Varying a minibinder against a DUF1127 protein

A glutamate sits on a helix of the DUF1127 domain-containing protein from Rhodobacterales, placing a negative charge right beside a patch of leucines. A 90-residue helical minibinder was varied against this site. Nothing was measured in a laboratory: every structure and outcome here was computed.

The target, possibly one domain of the protein: MAVTRSNSGLDVVLDAGRTIFHQKRDQIRQALAKRKVYRATFSELAALTDRDLRDLGIPRSNIKRLAMEAVYDC

The starting binder: PSPEEVEEIFDEFERALAEAEAEPDPDSPEVKERLAEQARRALRRLDADPRPPSLRARRLSSFHRQVIRAAREGTTLRFIVAFFRAVRAQ

The two are predicted to dock like this:
Amino acid sequence: MAVTRSNSGLDVVLDAGRTIFHQKRDQIRQALAKRKVYRATFSELAALTDRDLRDLGIPRSNIKRLAMEAVYDC
Amino acid sequence: PSPEEVEEIFDEFERALAEAEAEPDPDSPEVKERLAEQARRALRRLDADPRPPSLRARRLSSFHRQVIRAAREGTTLRFIVAFFRAVRAQ
Repeated sequence: MAVTRSNSGLDVVLDAGRTIFHQKRDQIRQALAKRKVYRATFSELAALTDRDLRDLGIPRSNIKRLAMEAVYDC
Repeated sequence: PSPEEVEEIFDEFERALAEAEAEPDPDSPEVKERLAEQARRALRRLDADPRPPSLRARRLSSFHRQVIRAAREGTTLRFIVAFFRAVRAQ
């Protein structure tokens, strides 16, 4: 039995499959983490009373944008 | 408080946020308690001034009160940073 290459066609395909799987898994994990931060931030801002928002100078219409900025830093 | 003192208090909290962002676990109760303590010191400073507060000073006081509440309720540092930026930009 002579296996002279570490990089057979099957090994290359399997390595590519593992790489794509890990990349997709990480993308999903990141998306879920961002969604969690967005929901928490939106919930906290939405719980502020109209008086609280007025005192802070924050229109209630801006809450969604602020929660998105907490996730995406913009 | 004077406009200069108001900006100084904004700057102090911004530095506290930068220190918190550098922590290994910025959402830990310890980090949030340090931010809450900074907010309490800032409120004492704002409240000690006998002059009527400007709109910006009132917003700064309201901000620090909300930081204390949010820290107690288990918020994230990213929320506090986004919130700070929104208030300062007013």

Each step mutated the template, meaning the best binder so far. At the outset, the binder's fourth helix lay against target Leu45, Leu56, Ile58 and Leu66, its third helix met target Asp55 to Gly57, and the loop between them reached the glutamate, Glu44.

The first step, Gln66→Met with Phe83→Trp, was predicted to diminish binding. Binder Phe83 had rested on target Leu56 and Ile58, while Gln66 only grazed the site. The variant could not be placed reliably, so crowding by the larger tryptophan is just one possibility.

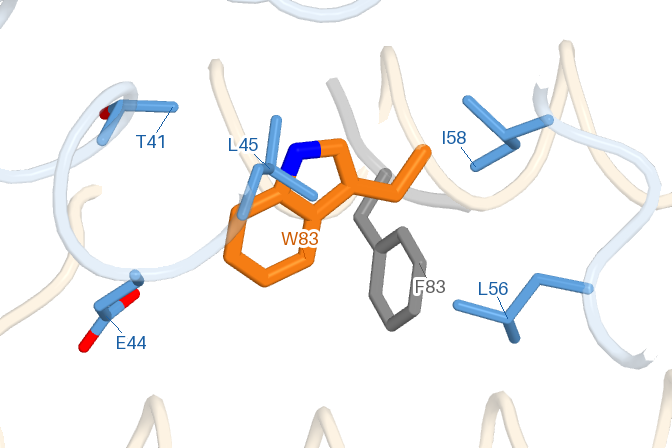
Phe83→Trp near target Leu45, Leu56 and Ile58, with the old side chain gray, the new one orange and target residues blue. Each close-up shows one of several predicted models, with close polar atoms joined by dashes; only those that persist from model to model count as bonds in the text.

Arg59→Asn with Ala86→Met had a strongly negative predicted effect. In the template, Arg59 lay along target Leu56 and Gly57, and Ala86 against target Leu66. No dependable pose emerged, but asparagine may have been too short or polar, or methionine too bulky.

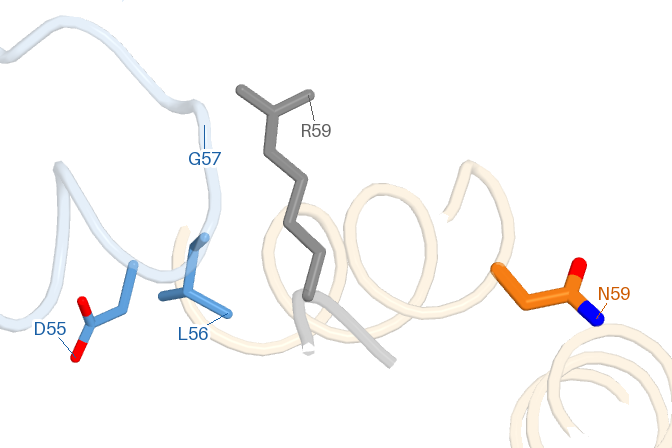
Arg59→Asn, overlaid on the template's pose, beside target Asp55, Leu56 and Gly57.

A variant carrying Phe63→Ile and Ala86→Leu was predicted to bind far more weakly. Binder Phe63 had only brushed target Leu56, which casts suspicion on the enlargement at position 86, although the pose was uncertain and neither mutation was tested alone.

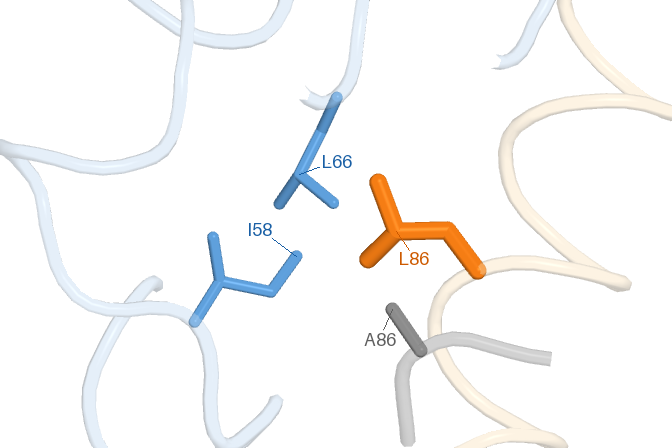
Ala86→Leu beside target Ile58 and Leu66.

Thr75→Arg with Phe79→Leu was predicted to boost binding greatly, and this variant became the template. Where Thr75 had hydrogen-bonded to target Glu44, arginine lay against it and formed a salt bridge. Leu79 kept the ring's contacts with target Glu44 and Leu45 but not Thr41. Elsewhere, binder Arg69 paired with target Asp52, and binder Phe83 traded target Ile58 for Leu45. Charge pairing plausibly helped, though the credit cannot be divided.

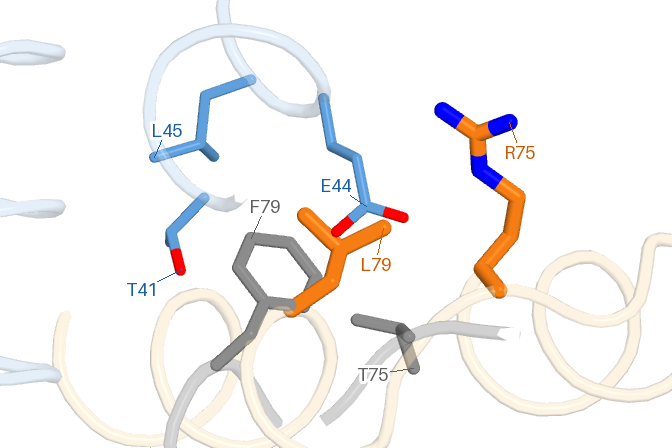
Phe79→Leu and Thr75→Arg with target Thr41, Glu44 and Leu45.

Arg59→Asn with Thr76→Arg was predicted to destabilize the complex severely. The mutations removed a threonine that hydrogen-bonded to target Glu44 and an arginine that covered target Leu56 and Gly57. Without a trustworthy pose, either loss could be responsible.

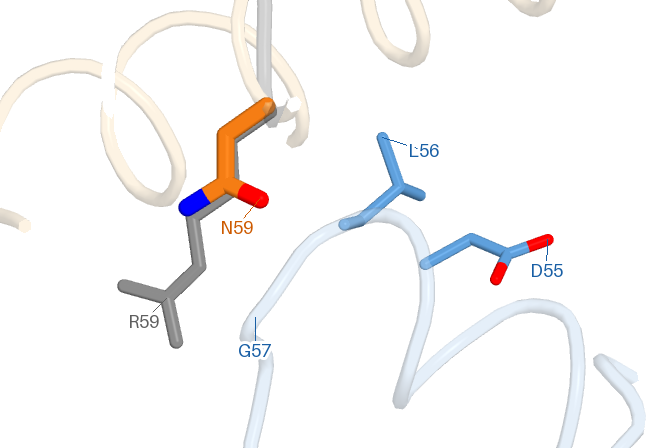
Arg59→Asn near target Asp55, Leu56 and Gly57.

The predicted effect of Arg78→Ser with Leu79→Phe was positive, and both were carried forward. Arg78 had reached target Val37 and Ala70, whereas serine settled against Thr41. The restored Phe79 added target Leu48 to Glu44 and Leu45, and binder Thr76 gained hydrogen bonds to target Thr41 and Glu44. A smaller residue at 78 may have let the loop sit closer.

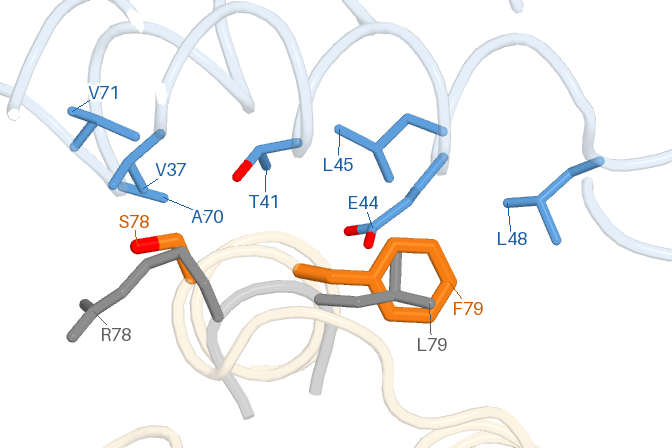
Leu79→Phe and Arg78→Ser among target Val37, Thr41, Glu44, Leu45, Leu48 and Ala70.

Next, Gln66→Tyr with Arg85→Lys was predicted to diminish binding sharply. Binder Gln66 had touched target Leu56, while Arg85 bonded to the backbone of target Glu69 and paired with Asp73. Lysine keeps the charge with less reach, and tyrosine adds bulk, but the pose was too uncertain to support either explanation.

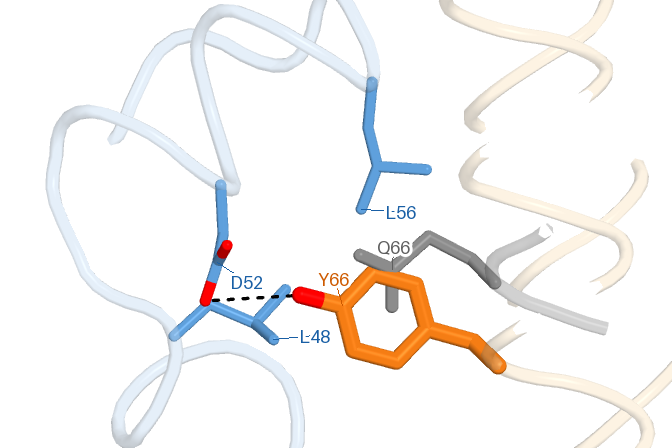
Gln66→Tyr near target Leu48, Asp52 and Leu56.

With Arg75→Leu, Val81→Ile and Phe83→Leu, the binder was predicted to bind more tightly, and all three entered the template. Position 75 still lay against target Glu44, and 81 against target Ala70. Leu83 retained target Leu45 and Leu56 but gave up Leu48 and Ile58, and binder Arg69 lost its salt bridge. These contacts do not explain the gain.

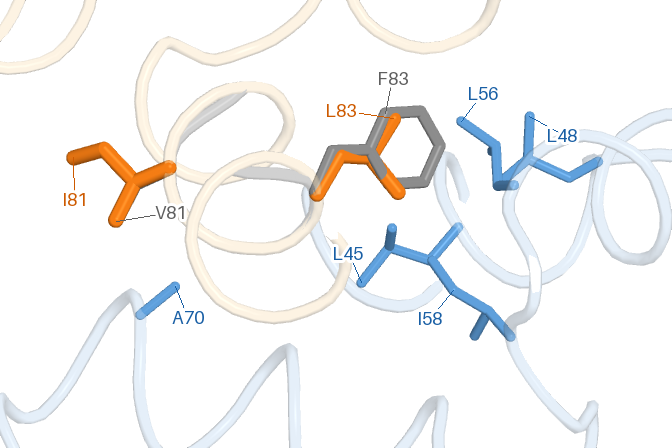
Phe83→Leu and Val81→Ile with target Leu45, Leu48, Leu56, Ile58 and Ala70.

Arg59→Lys with Leu83→Lys had a large negative predicted effect. Lys59 made no lasting contact where arginine had met target Leu56 and Gly57. Lys83 left target Leu45 and Leu56 and only skimmed Ile58, probably because burying a charge among leucines is costly.

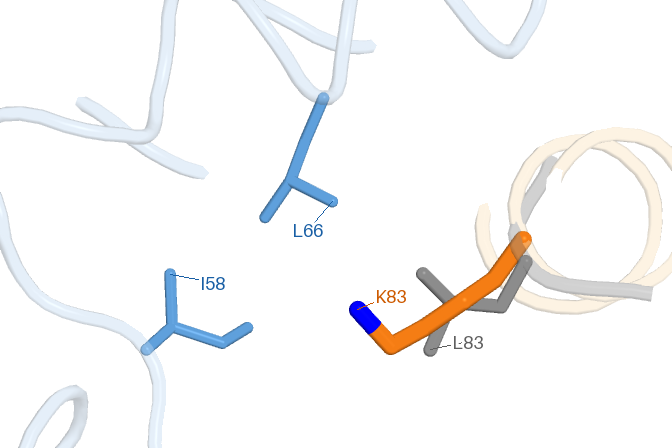
Leu83→Lys near target Ile58 and Leu66, with the template overlaid on the variant's pose.

At the same positions, Arg59→Met with Leu83→Ile left predicted binding about the same, so the template stayed. Met59 held target Leu56 without Gly57, and Ile83 kept target Leu45 and Leu56 while adding Ile58. This suggests that position 59 contributes through its long side chain more than its charge.

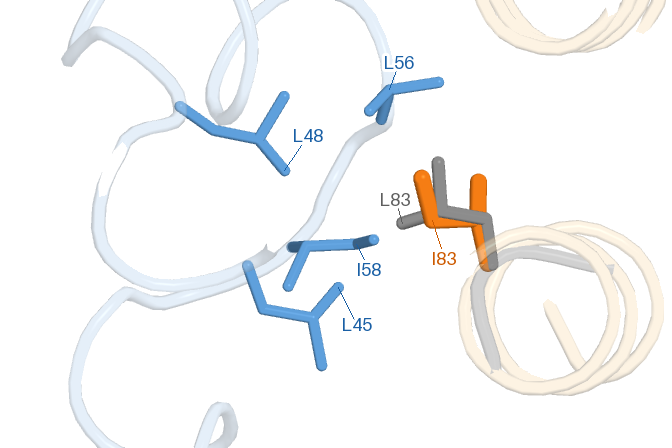
Leu83→Ile among target Leu45, Leu48, Leu56 and Ile58.

Combining Arg69→Val, Thr76→Ser and Ser78→Pro made little predicted difference, and none was kept. Binder Arg69 had been marginal to the interface. Ser76 lost the hydrogen bond to target Thr41 but preserved the bonding to Glu44, and Pro78 met Thr41 as serine had. The retained hydroxyl at 76 may have been enough.

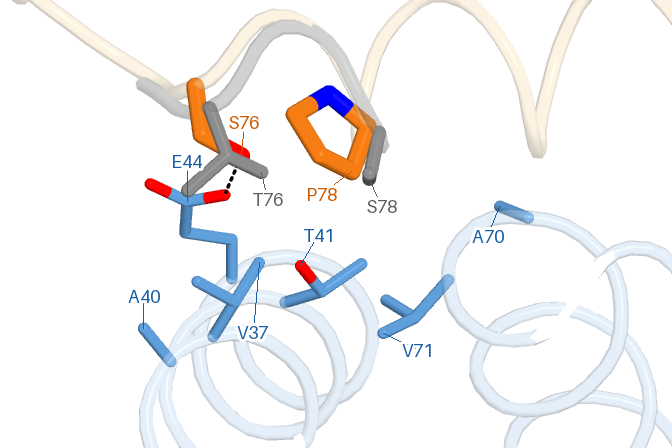
Thr76→Ser and Ser78→Pro near target Val37, Thr41, Glu44 and Ala70.

The predicted effect of Val6→Leu, Arg56→Ser and Ser62→Ala was neutral, leaving the template in place. Binder positions 6 and 56 had no persistent target contact before or after, and Ala62 sat against target Asp55 and Leu56 just as serine had.

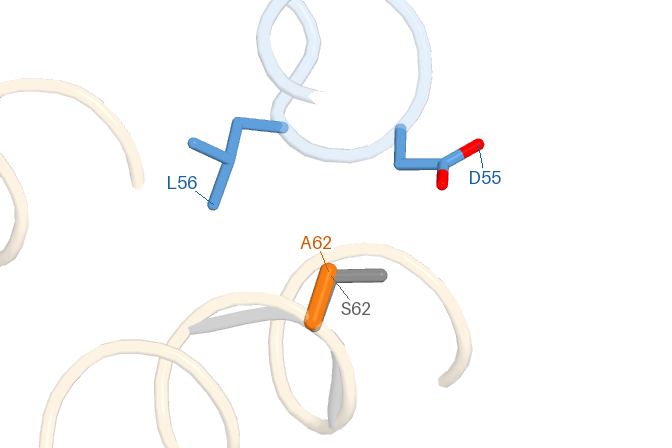
Ser62→Ala beside target Asp55 and Leu56.

Arg59→Ala, Ala86→Ile and Gln90→Glu together were predicted to destabilize the complex. Ala59 kept target Leu56 but lost Gly57, and Ile86 met target Ile58 and Leu66 as alanine had. Gln90 had hydrogen-bonded to the backbone of target Leu56 and Gly57, whereas Glu90 disengaged, perhaps because a carboxylate cannot donate hydrogen bonds as an amide can.

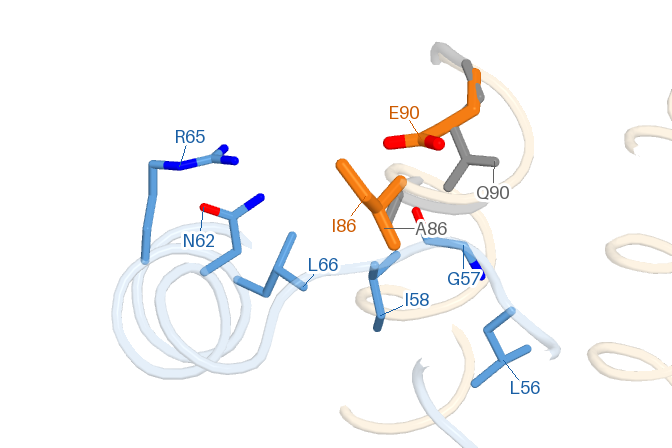
Ala86→Ile and Gln90→Glu with target Leu56, Gly57, Ile58 and Leu66.

After Ala57→Glu, Arg59→Ala and Phe79→Ala, the binder was predicted to bind more weakly. Its position 57 stayed clear of the interface, and Ala59 again lost target Gly57. Ala79 touched target Glu44 but no longer Leu45 or Leu48, a loss of nonpolar packing that new contacts elsewhere apparently did not offset.

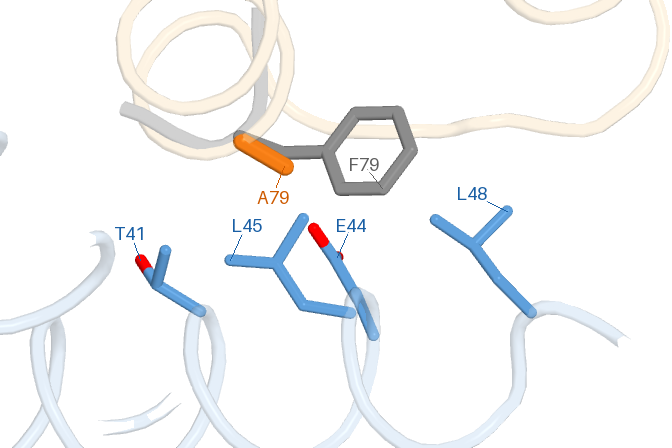
Phe79→Ala near target Thr41, Glu44, Leu45 and Leu48.

Glu30→Ala, Leu55→Glu and Leu75→Arg were predicted to leave binding essentially unchanged and were not adopted. The first two positions lay outside the interface. Arg75 leaned on target Glu44 as leucine had and added a hydrogen bond to its backbone, with no evident benefit.

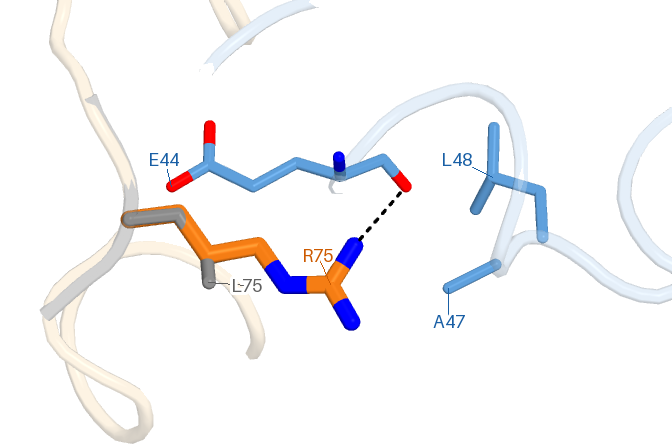
Leu75→Arg beside target Glu44, Ala47 and Leu48.

Leu75→Arg with Leu83→Ala and Ala86→Leu was predicted to diminish binding greatly. Arg75 made the same contacts as in the preceding neutral step, which points to the other two mutations. Ala83 no longer reached target Leu45 and Leu56. Leu86 still met target Ile58 and Leu66, but its bulk may have shifted the helix, since binder Ser78 and Ile81 lost their contacts.

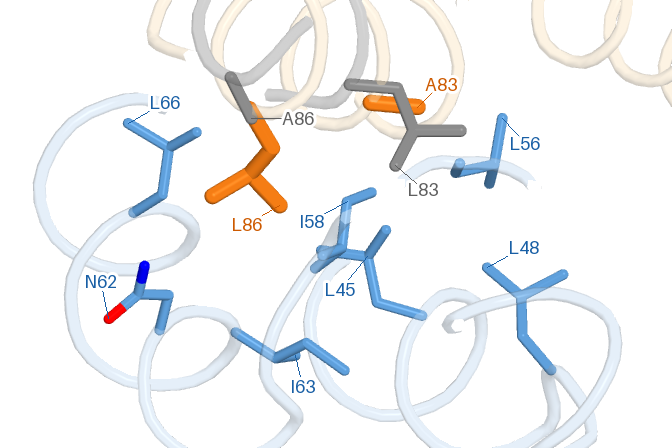
Ala86→Leu and Leu83→Ala among target Leu45, Leu56, Ile58 and Leu66.

The best design overall was the template from the eighth step, predicted to bind far more tightly than the start. Its net mutations were Thr75→Leu, Arg78→Ser, Val81→Ile and Phe83→Leu.

Its sequence: PSPEEVEEIFDEFERALAEAEAEPDPDSPEVKERLAEQARRALRRLDADPRPPSLRARRLSSFHRQVIRAAREGLTLSFIIALFRAVRAQ

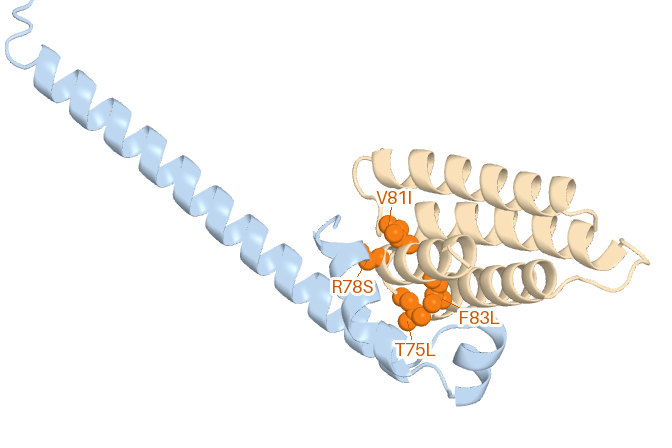
The whole final complex, with the target pale blue, the binder pale orange and side chains that differ from the start as orange spheres.

The predictions favor a binder that covers target Leu45, Leu48 and Leu56 with substantial nonpolar side chains: phenylalanine at 79, where leucine also served, and leucine or isoleucine at 83. They favor alanine at 86, facing target Ile58 and Leu66, since every variant with a larger residue there fared worse. Around target Glu44, they favor leucine or arginine at binder position 75, a hydroxyl at 76 and a small residue at 78. At the rim, they favor arginine or methionine at 59 and keeping Arg85 and Gln90, which hydrogen-bond to the target's backbone.

The choices to avoid appear to be lysine, alanine or tryptophan at 83, alanine at 79, asparagine at 59, glutamate at 90, and Tyr66 paired with Lys85. Because the mutations always came in groups, each of these preferences remains an inference.